The target is the CRISPR-associated endoribonuclease Cas2, from the Terrabacteria group.

Target sequence: MRTLLFFDLPTYTLEDRKNYRKFVKLIKTNGFYMLQESVYCRMSIDQQMADTVANRLKASVPPDGNIMLLNVTEKQFSSMQILLGESKTDVLTSDERVVFL

Starting antibody Fv, with heavy and light chains each numbered sequentially: VH: QVQLPESGPRLVKPSETLSLTCSVSGESIDNEDIIFTWIRQHPGKGLEWIGNISVYELTSYSPSLKTRLTISIDTSKNQFYLRLNSATAADTAVYYCARDVGVDESSSNPPNNMDVWGQGTTVTVSS VL: DIVMTQSPLSLPVTPGEPASISCRSSQSLLSRKGNEFLDWYLQKPGQSPQLLIYLASKRASGVPDRFSGSGSGTYFTLKISRVEAEDVGVYYCMQPMGRRGTFGQGTKVEIK

Folding the sequences together gives this model.
């Protein structure tokens, strides 16, 4: 099972920027990786794990912006059509501390 | 004082990549509260916000340029960059970089937003 | 994206007289804390843009008090109480709300 995370958070005020940094740190700590700008993905063993992570995110949402979650099956995720460009799996970028082994 | 000179080729051929550098002097760009922004201005036209970046590589891109645009940052060189693939004549403009220090809503005298701009560099996309 | 619409696009002025520029946004620019996220920039001839007003009504450092901003929600106004010759240029409103900014079309202020 995969969890897709979509967000659009403000960055105008210093508090906005702090909230942005905290949220991104929280999602990366919970195993989300970037698919593309503002779209993250996480793998979960089952629905219970996905719900546990969603509840952690709900408890720490910033006061402003838009944050959405969508759970899909592995079959649905693997059937994703890329009509333009390439899917980003940025876990192995030089500025990422998390590595797939 | 803080300065943000833009640099790069003034002439770019169609289909090639437009590459610009913003060199920041007078302060370190290694600051989590600052966002660096690219803006352009077509001949005789208004300002167009095109994208930004922070030291944590938070990036936002104008939807019209998003598929061709990459903005990057190198704190060791105190520089940030604009890369626009598949250039066309429609990309002919003056390109500005700017520093966005953010607003502190809790302060009685909050700092300005985009308070420092580069002088601009003209890029022409022509055969 | 939030569309910013300025009026007028051209404003011929007589020195010593007041001037007014309006800006309309396609969405409310009101923050949860009651601030209006609307900035005004001035681009003088041959120069880079400079910040004039932020948070709809706050003057940037070094900006004369003849410049004032007001408005709320989706409608904002920049006023110059007594236009001076150095005030010529193009004025832009800009919204920094969300993670992508947008500028208005610009209002060219010139001496008639």
């Amino acid at each position: 099972m995969r969890t897709l995370l979509f967000f659009d958070l403000p960055t105008y005020t210093l508090e906005d920027r702090k909230n942005y940094r905290k949220f991104v740190k929280l999602i990366k700590t919970n195993g989300f990786y970037m698919l593309q700008e503002s779209v993250y993905c996480r793998m979960s063993i089952d629905q219970q794990m996905a719900d546990t992570v969603a509840n952690r995110l709900k408890a720490s949402v910033p006061p402003d912006g838009n944050i959405m979650l969508l759970n899909v099956t592995e079959k649905q995720f693997s059937s994703m059509q890329i009509l333009l460009g390439e899917s980003k799996t940025d876990v192995l970028t030089s500025d990422e501390r998390v590595v797939f082994l | 004082q803080v300065q943000l000179p833009e640099s790069g080729p003034r002439l770019v051929k169609p289909s090639e990549t437009l590459s610009l550098t913003c060199s920041v002097s007078g302060e370190s760009i290694d600051n989590e509260d600052i966002i660096f922004t690219w803006i352009r201005q077509h001949p005789g036209k208004g300002l167009e916000w095109i994208g930004n970046i922070s030291v944590y590589e938070l990036t936002s891109y104008s939807p019209s340029l998003k598929t061709r645009l990459t903005i990057s940052i190198d704190t060791s060189k105190n520089q940030f960059y604009l890369r626009l693939n598949s250039a066309t004549a429609a990309d002919t403009a003056v390109y500005y970089c700017a520093r966005d220090v953010g607003v502190d809503e809790s302060s009685s005298n909050p700092p300005n937003n985009m308070d420092v701009w580069g002088q601009g560099t003209t890029v022409t996309v022509s055969s | 994206d939030i569309v910013m619409t300025q009026s007028p696009l051209s404003l011929p002025v007589t020195p010593g007289e007041p001037a007014s520029i309006s800006c309309r946004s396609s969405q409310s620019l009101l923050s949860r804390k009651g601030n209006e996220f609307l900035d005004w920039y001035l681009q003088k001839p041959g120069q880079s843009p400079q910040l004039l007003i932020y948070l709809a009504s706050k003057r940037a450092s070094g900006v004369p008090d003849r410049f004032s901003g007001s408005g709320s929600g989706t409608y904002f106004t920049l006023k110059i109480s007594r236009v001076e010759a150095e005030d010529v240029g193009v004025y832009y409103c800009m919204q920094p709300m969300g993670r992508r900014g947008t500028f208005g079309q610009g209002t060219k202020v010139e001496i008639k």

All structures and binding effects described here are computed predictions, not measurements.

## Design 1

Is predicted binding lower or higher after mutating heavy leucine 58 to arginine, glycine 102 to glutamate and aspartate 104 to tyrosine?

Far lower, so the starting design stays. Originally, heavy Leu58 in CDR-H2 rests against target Thr11 and Tyr20, while in CDR-H3 Gly102 grazes the target and Asp104 meets its Leu14. The larger replacements may crowd the interface, but the mutant cannot be placed reliably enough to tell.

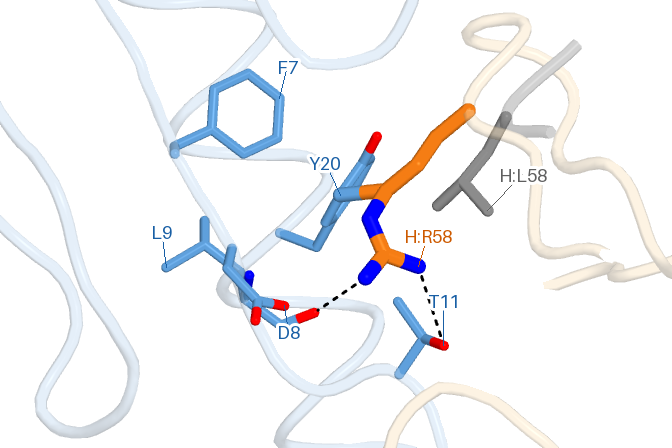
Heavy leucine 58 (gray) to arginine (orange), with target Phe7, Asp8, Leu9, Thr11 and Tyr20 (blue). Dashes in these pictures mark polar contacts in a single prediction; the text goes by what most predictions agree on, which may be fewer bonds.

## Design 2

Does mutating heavy isoleucine 35 to phenylalanine and serine 60 to histidine give tighter predicted binding than the starting design?

Yes, and both mutations carry forward. In CDR-H1, Phe35 keeps isoleucine's contact with target Arg17 and also reaches Thr11. In CDR-H2, position 60 trades a faint contact with target Glu37 for one with Thr11. The broader phenylalanine ring may outweigh hydrogen bonds lost elsewhere, though neither mutation is tested alone.

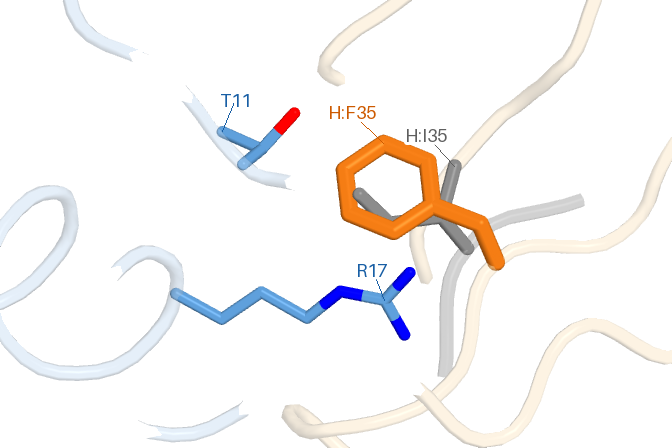
Heavy isoleucine 35 to phenylalanine, with target Thr11 and Arg17.

## Design 3

True or false: mutating heavy aspartate 33 to asparagine, heavy aspartate 104 to threonine and light phenylalanine 37 to asparagine leaves predicted binding about equal?

False; it is worse, and design 2 stays. Heavy Asn33 in CDR-H1 offers target Arg21 a hydrogen bond in place of a salt bridge. Heavy Thr104 scarcely reaches target Leu14, and light Asn37 in CDR-L1 keeps target Tyr12 but loses Thr13. The binder shifts, and reduced charge pairing and packing plausibly both contribute.

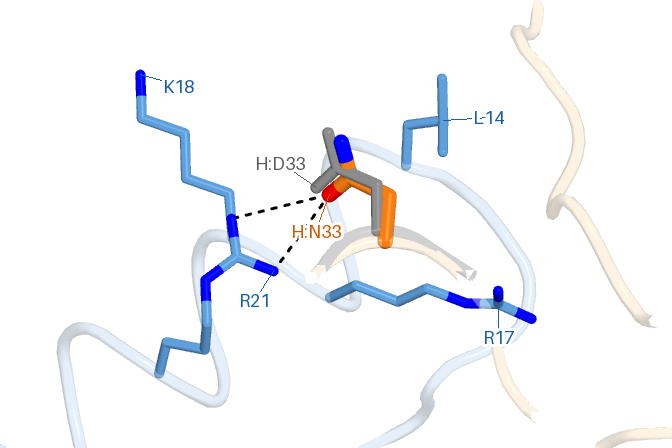
Heavy aspartate 33 to asparagine, with target Leu14, Arg17, Lys18 and Arg21.

## Design 4

Would mutating heavy leucine 58 to glutamate, light glycine 98 to leucine and light arginine 99 to serine make the binder hold on more firmly?

Yes, the predicted hold is firmer, making this the best design so far. Heavy Glu58 keeps leucine's packing against target Tyr20, adds Val24 and Tyr40, and hydrogen-bonds to both tyrosines. In CDR-L3, Leu98 covers target Asp8 and Leu9, where glycine had no lasting contact. Light Ser99 exchanges a salt bridge with target Asp8 for hydrogen bonds to Leu9 and Thr11. The binder also repositions, so no single mutation earns the credit.

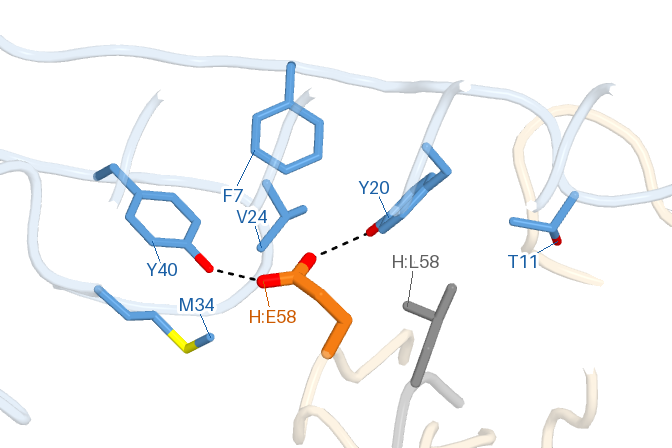
Heavy leucine 58 to glutamate, with target Tyr20, Val24 and Tyr40.

## Design 5

With heavy phenylalanine 35 and aspartate 104 both mutated to glutamate, does the design bind less well than the best so far?

Yes, far less well in the prediction, and design 4 stays. Heavy Glu35 retains packing against target Thr11 and Arg17, adding a hydrogen bond and a salt bridge, while heavy Glu104 still meets target Leu14. Despite some packing lost elsewhere, the contacts hardly explain the drop. Stripping water from a carboxylate at position 35 may cost more than its new bonds repay.

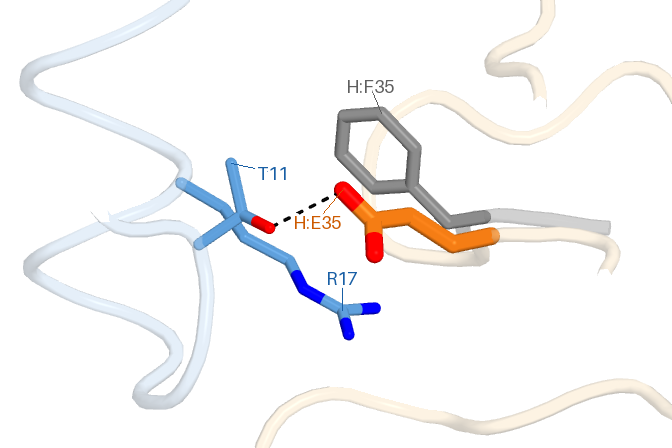
Heavy phenylalanine 35 to glutamate, with target Thr11 and Arg17.

## Design 6

Is it true that mutating heavy tyrosine 56 to proline, light leucine 98 to lysine and light arginine 100 to glutamate gives poorer binding?

Yes, predicted binding is much poorer, so none is kept. Proline in CDR-H2 abandons tyrosine's contacts with target Tyr20, Arg21 and Val24. Light Lys98 pairs with target Asp8 but leaves Leu9. Light Glu100 puts a negative charge beside target Asp8 and Glu37, arginine's former salt-bridge partners, probably turning attraction into repulsion.

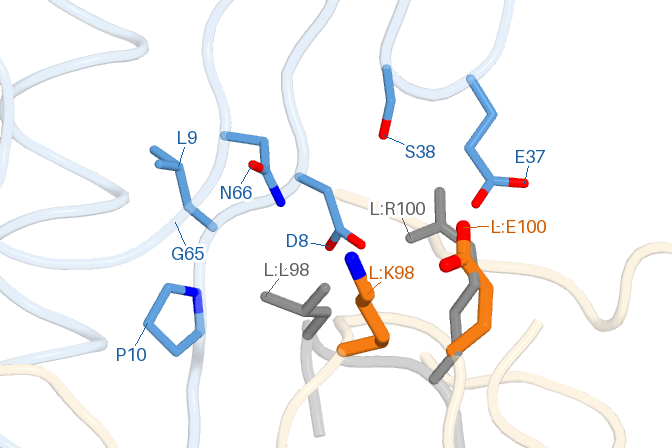
Light leucine 98 to lysine and arginine 100 to glutamate, with target Asp8, Leu9, Glu37 and Ser38.

## Design 7

Does predicted binding fall or rise after mutating heavy tyrosine 56 and light arginine 32 both to leucine?

It falls, and design 4 stays. Heavy Leu56 keeps target Arg21 and Val24 and gains a backbone hydrogen bond to Lys28, but loses Tyr20. In CDR-L1, Leu32 still touches target Asp64 but cannot form arginine's salt bridge. The missing ring or the missing charge could be responsible.

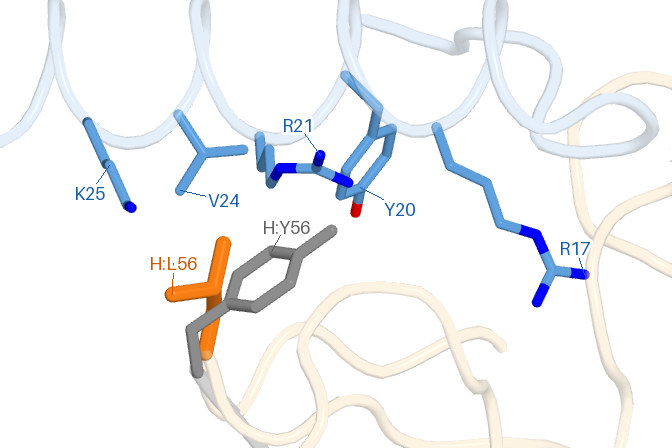
Heavy tyrosine 56 to leucine, with target Tyr20, Arg21 and Val24.

## Design 8

Does mutating heavy asparagine 113 to tryptophan, light arginine 32 to valine and light leucine 38 to phenylalanine tighten binding?

No, predicted binding is essentially unchanged, and design 4 stays. In CDR-H3, Trp113 gives up asparagine's hydrogen bond and packing with target Tyr12, which light position 38 only brushes before and after. Light Val32 loses the salt bridge to target Asp64 but keeps its backbone hydrogen bond. That bridge thus looks dispensable, pointing toward the lost ring in design 7.

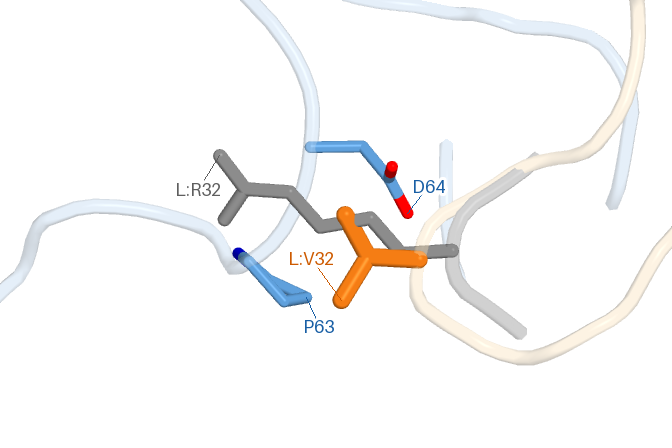
Light arginine 32 to valine, with target Pro63 and Asp64.

## Design 9

True or false: with light arginine 32 to serine, proline 96 to arginine and serine 99 to arginine, binding about matches the best design so far?

False; it is predicted to be worse, and all three are dropped. Light Ser32 swaps its salt bridge with target Asp64 for a hydrogen bond. In CDR-L3, Arg96 still meets target Tyr12 but approaches Arg17, which probably repels it. Light Arg99 loses serine's hydrogen bonds to target Leu9 and Thr11, suggesting that a small side chain fits better there.

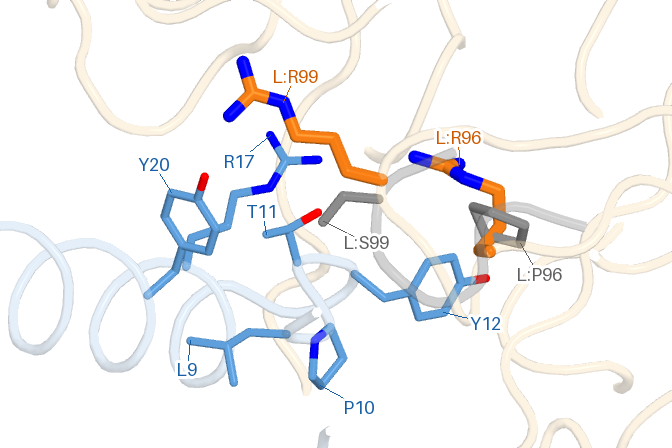
Light serine 99 and proline 96 to arginine, with target Leu9, Thr11, Tyr12 and Arg17.

## Design 10

Would the binder grip more firmly with heavy aspartate 100 mutated to serine and light leucine 98 to arginine?

No, the modelled grip is far weaker, and design 4 stays. In CDR-H3, Ser100 still hydrogen-bonds to target Arg17 but cannot balance its charge as aspartate does. Light Arg98, like lysine earlier, gains a salt bridge to target Asp8 and loses Leu9. The new bridge apparently cannot cover these losses.

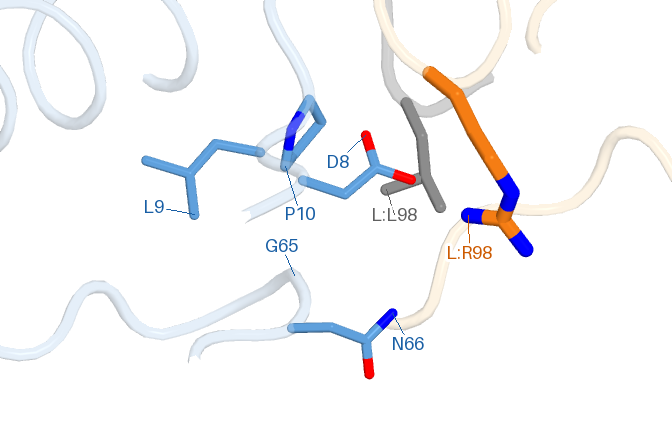
Light leucine 98 to arginine, with target Asp8, Leu9 and Pro10.

## Design 11

Does the design bind less well after mutating heavy phenylalanine 35 to tyrosine and light phenylalanine 37 to valine?

No, it is predicted to bind about as well, though design 4 remains the best so far. Heavy Tyr35 lies against target Thr11 and Arg17 just as phenylalanine does, so either ring seems suitable. The smaller light Val37 loses target Pro10 but preserves contact with Tyr12.

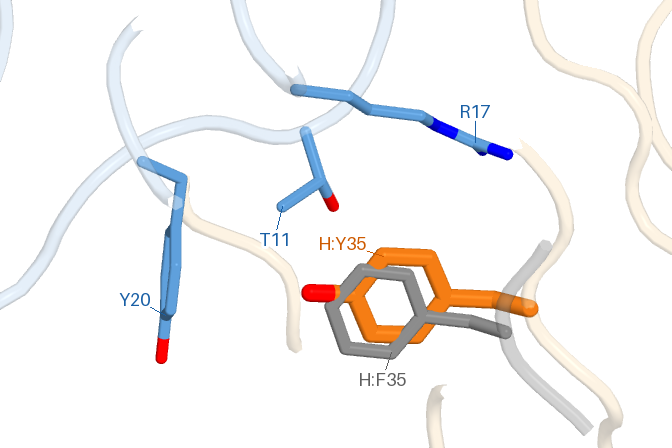
Heavy phenylalanine 35 to tyrosine, with target Thr11, Arg17 and Tyr20.

## Design 12

Is it true that binding suffers on mutating heavy glutamate 32 to tryptophan and light arginine 32 to tyrosine?

Yes, computed binding weakens, and neither is kept. In CDR-H1, Trp32 still touches target Arg21 but loses glutamate's salt bridge and backbone hydrogen bond. Light Tyr32 lies against target Pro63 and Asp64, likewise without arginine's polar bonds. Aromatic bulk seems a poor substitute beside these charged residues.

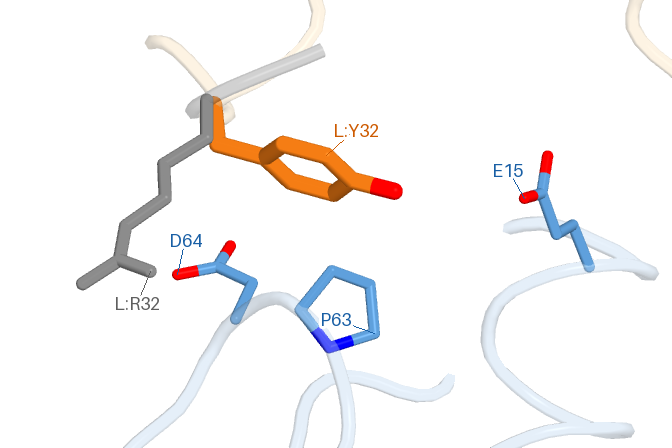
Light arginine 32 to tyrosine, with target Glu15, Pro63 and Asp64.

## Design 13

Is predicted binding lower or higher with heavy tyrosine 56 mutated to leucine and light leucine 98 to lysine?

Much lower, so design 4 stays. Heavy Leu56 retains target Arg21 but loses Tyr20 and Val24. Light Lys98 loses target Leu9 and this time forms no salt bridge with Asp8. Every design with a positive charge at light 98 has fared badly, suggesting a hydrophobic preference, although other mutations always accompany it.

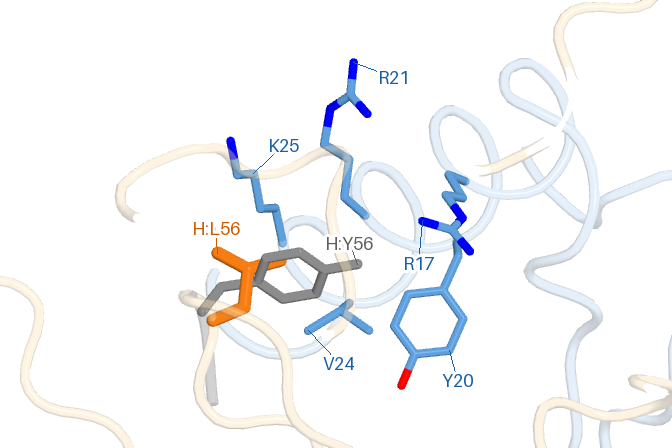
Heavy tyrosine 56 to leucine, with target Arg17, Tyr20, Arg21, Val24 and Lys25.

## Design 14

Does mutating heavy glutamate 58 to leucine and light leucine 98 to phenylalanine give tighter binding than the best design so far?

No, predicted binding is weaker, and both are dropped. Heavy Leu58 keeps only packing against target Tyr20, and heavy His60 loses its hold on that tyrosine. Light Phe98 makes no lasting contact where leucine covers target Asp8 and Leu9, so shape may matter there as well as hydrophobicity.

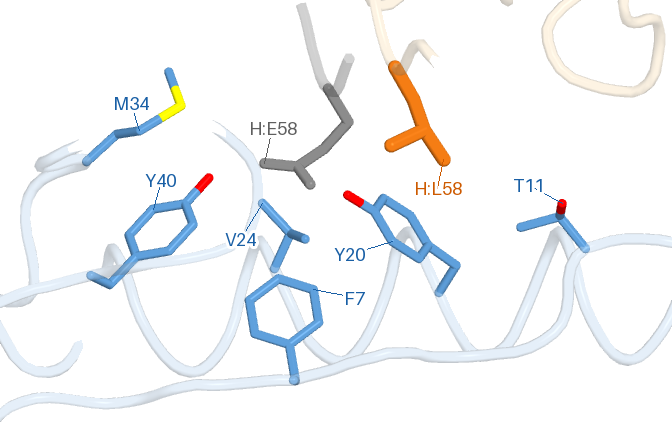
Heavy glutamate 58 to leucine, with target Tyr20, Val24 and Tyr40.

## Design 15

True or false: mutating light phenylalanine 37 to tyrosine, proline 96 to leucine and methionine 97 to arginine leaves binding about the same?

False; predicted binding improves, and all three carry forward. Light Tyr37 keeps target Tyr12, trades Pro10 for Thr13 and hydrogen-bonds to Asp16. Light Leu96 meets target Tyr12 as proline did. Light Arg97 forms a salt bridge with target Asp64, where methionine had no stable partner. The backbone of light Leu98 also gains hydrogen bonds to target Thr11, suggesting a better-seated CDR-L3.

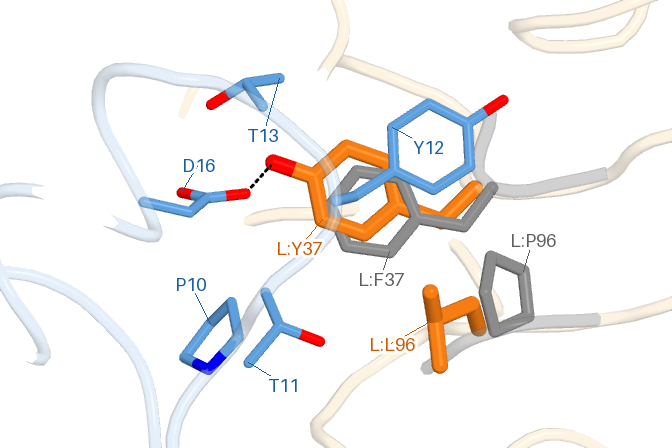
Light phenylalanine 37 to tyrosine and proline 96 to leucine, with target Tyr12, Thr13 and Asp16.

## Design 16

Would mutating heavy glycine 102 to leucine, light asparagine 35 to tyrosine and light leucine 96 to histidine give a firmer hold?

No, the predicted hold is looser, and design 15 stays. Heavy Leu102 only grazes target Arg17, light Tyr35 in CDR-L1 loses a faint contact with target Thr13, and light His96 still meets target Tyr12. Nearby, heavy Asp100 and Val103 lose backbone hydrogen bonds to the target, perhaps because replacing glycine distorts CDR-H3.

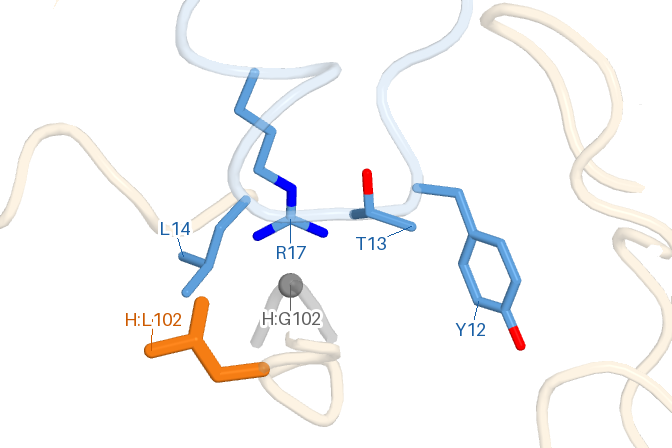
Heavy glycine 102 to leucine, with target Tyr12, Thr13, Leu14 and Arg17.

## Design 17

Does the design bind less well with heavy tyrosine 56 mutated to phenylalanine, heavy glutamate 58 to alanine and light tyrosine 37 to phenylalanine?

No, predicted binding is comparable, and design 15 stays. Heavy Phe56 keeps target Arg21 and adds Tyr20. Heavy Ala58 still touches target Tyr20 but loses both tyrosine hydrogen bonds, and light Phe37 loses the bond to target Asp16. These bonds may matter less than they appear to, or the added packing may offset them.

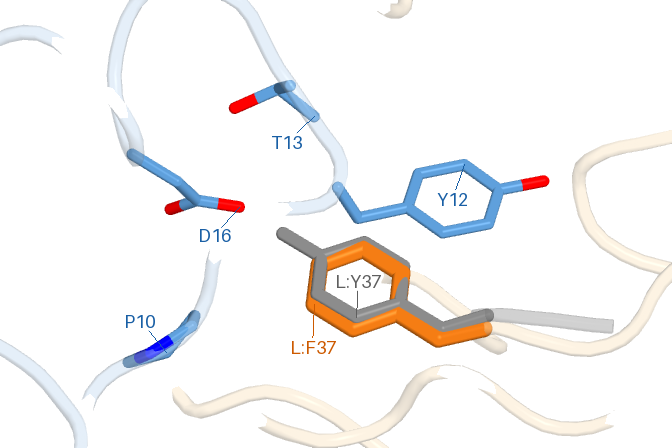
Light tyrosine 37 to phenylalanine, with target Pro10, Tyr12, Thr13 and Asp16.

## What the predictions favor

Design 15 is the best overall, with far better predicted binding than the start: VH: QVQLPESGPRLVKPSETLSLTCSVSGESIDNEDIFFTWIRQHPGKGLEWIGNISVYEETHYSPSLKTRLTISIDTSKNQFYLRLNSATAADTAVYYCARDVGVDESSSNPPNNMDVWGQGTTVTVSS VL: DIVMTQSPLSLPVTPGEPASISCRSSQSLLSRKGNEYLDWYLQKPGQSPQLLIYLASKRASGVPDRFSGSGSGTYFTLKISRVEAEDVGVYYCMQLRLSRGTFGQGTKVEIK

It combines the mutations of designs 2, 4 and 15: heavy Phe35, Glu58 and His60, and light Tyr37, Leu96, Arg97, Leu98 and Ser99.

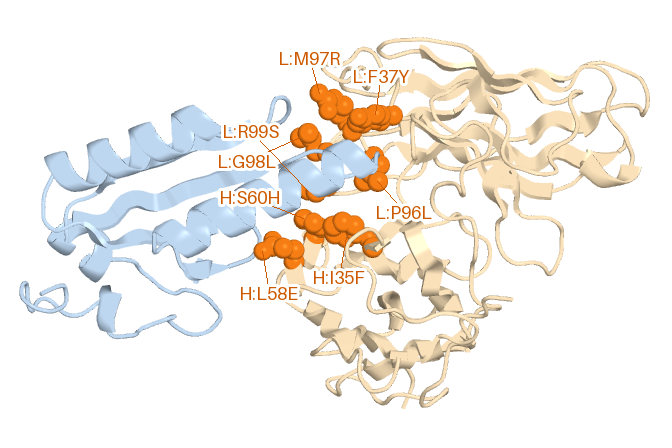
The final complex, with the target pale blue, the binder pale orange and the mutated side chains as orange spheres.

Because mutations always come in groups, preferences at single positions are inferences. The predictions favor acidic residues at heavy 32, 33 and 100, facing target Arg17 and Arg21, and arginines at light 97 and 100, facing target Asp64, Asp8 and Glu37. They favor aromatic rings at heavy 35, against target Thr11 and Arg17, and at heavy 56, against target Arg21.

Along target Asp8 to Leu14, they favor leucine at light 98, a small polar serine at light 99 and glycine at heavy 102, with light 37 and 96 and heavy Val103 packed around target Tyr12. Heavy 58 appears to accept glutamate or alanine beside target Tyr20, and light 32 need not always be charged.

The predictions disfavor placing like charges together, neutralizing the heavy chain's paired acids, removing the rings at heavy 35 and 56, enlarging heavy 102, and putting lysine, arginine or phenylalanine at light 98. A new salt bridge does not by itself signal better predicted binding, especially when existing packing is lost along with it.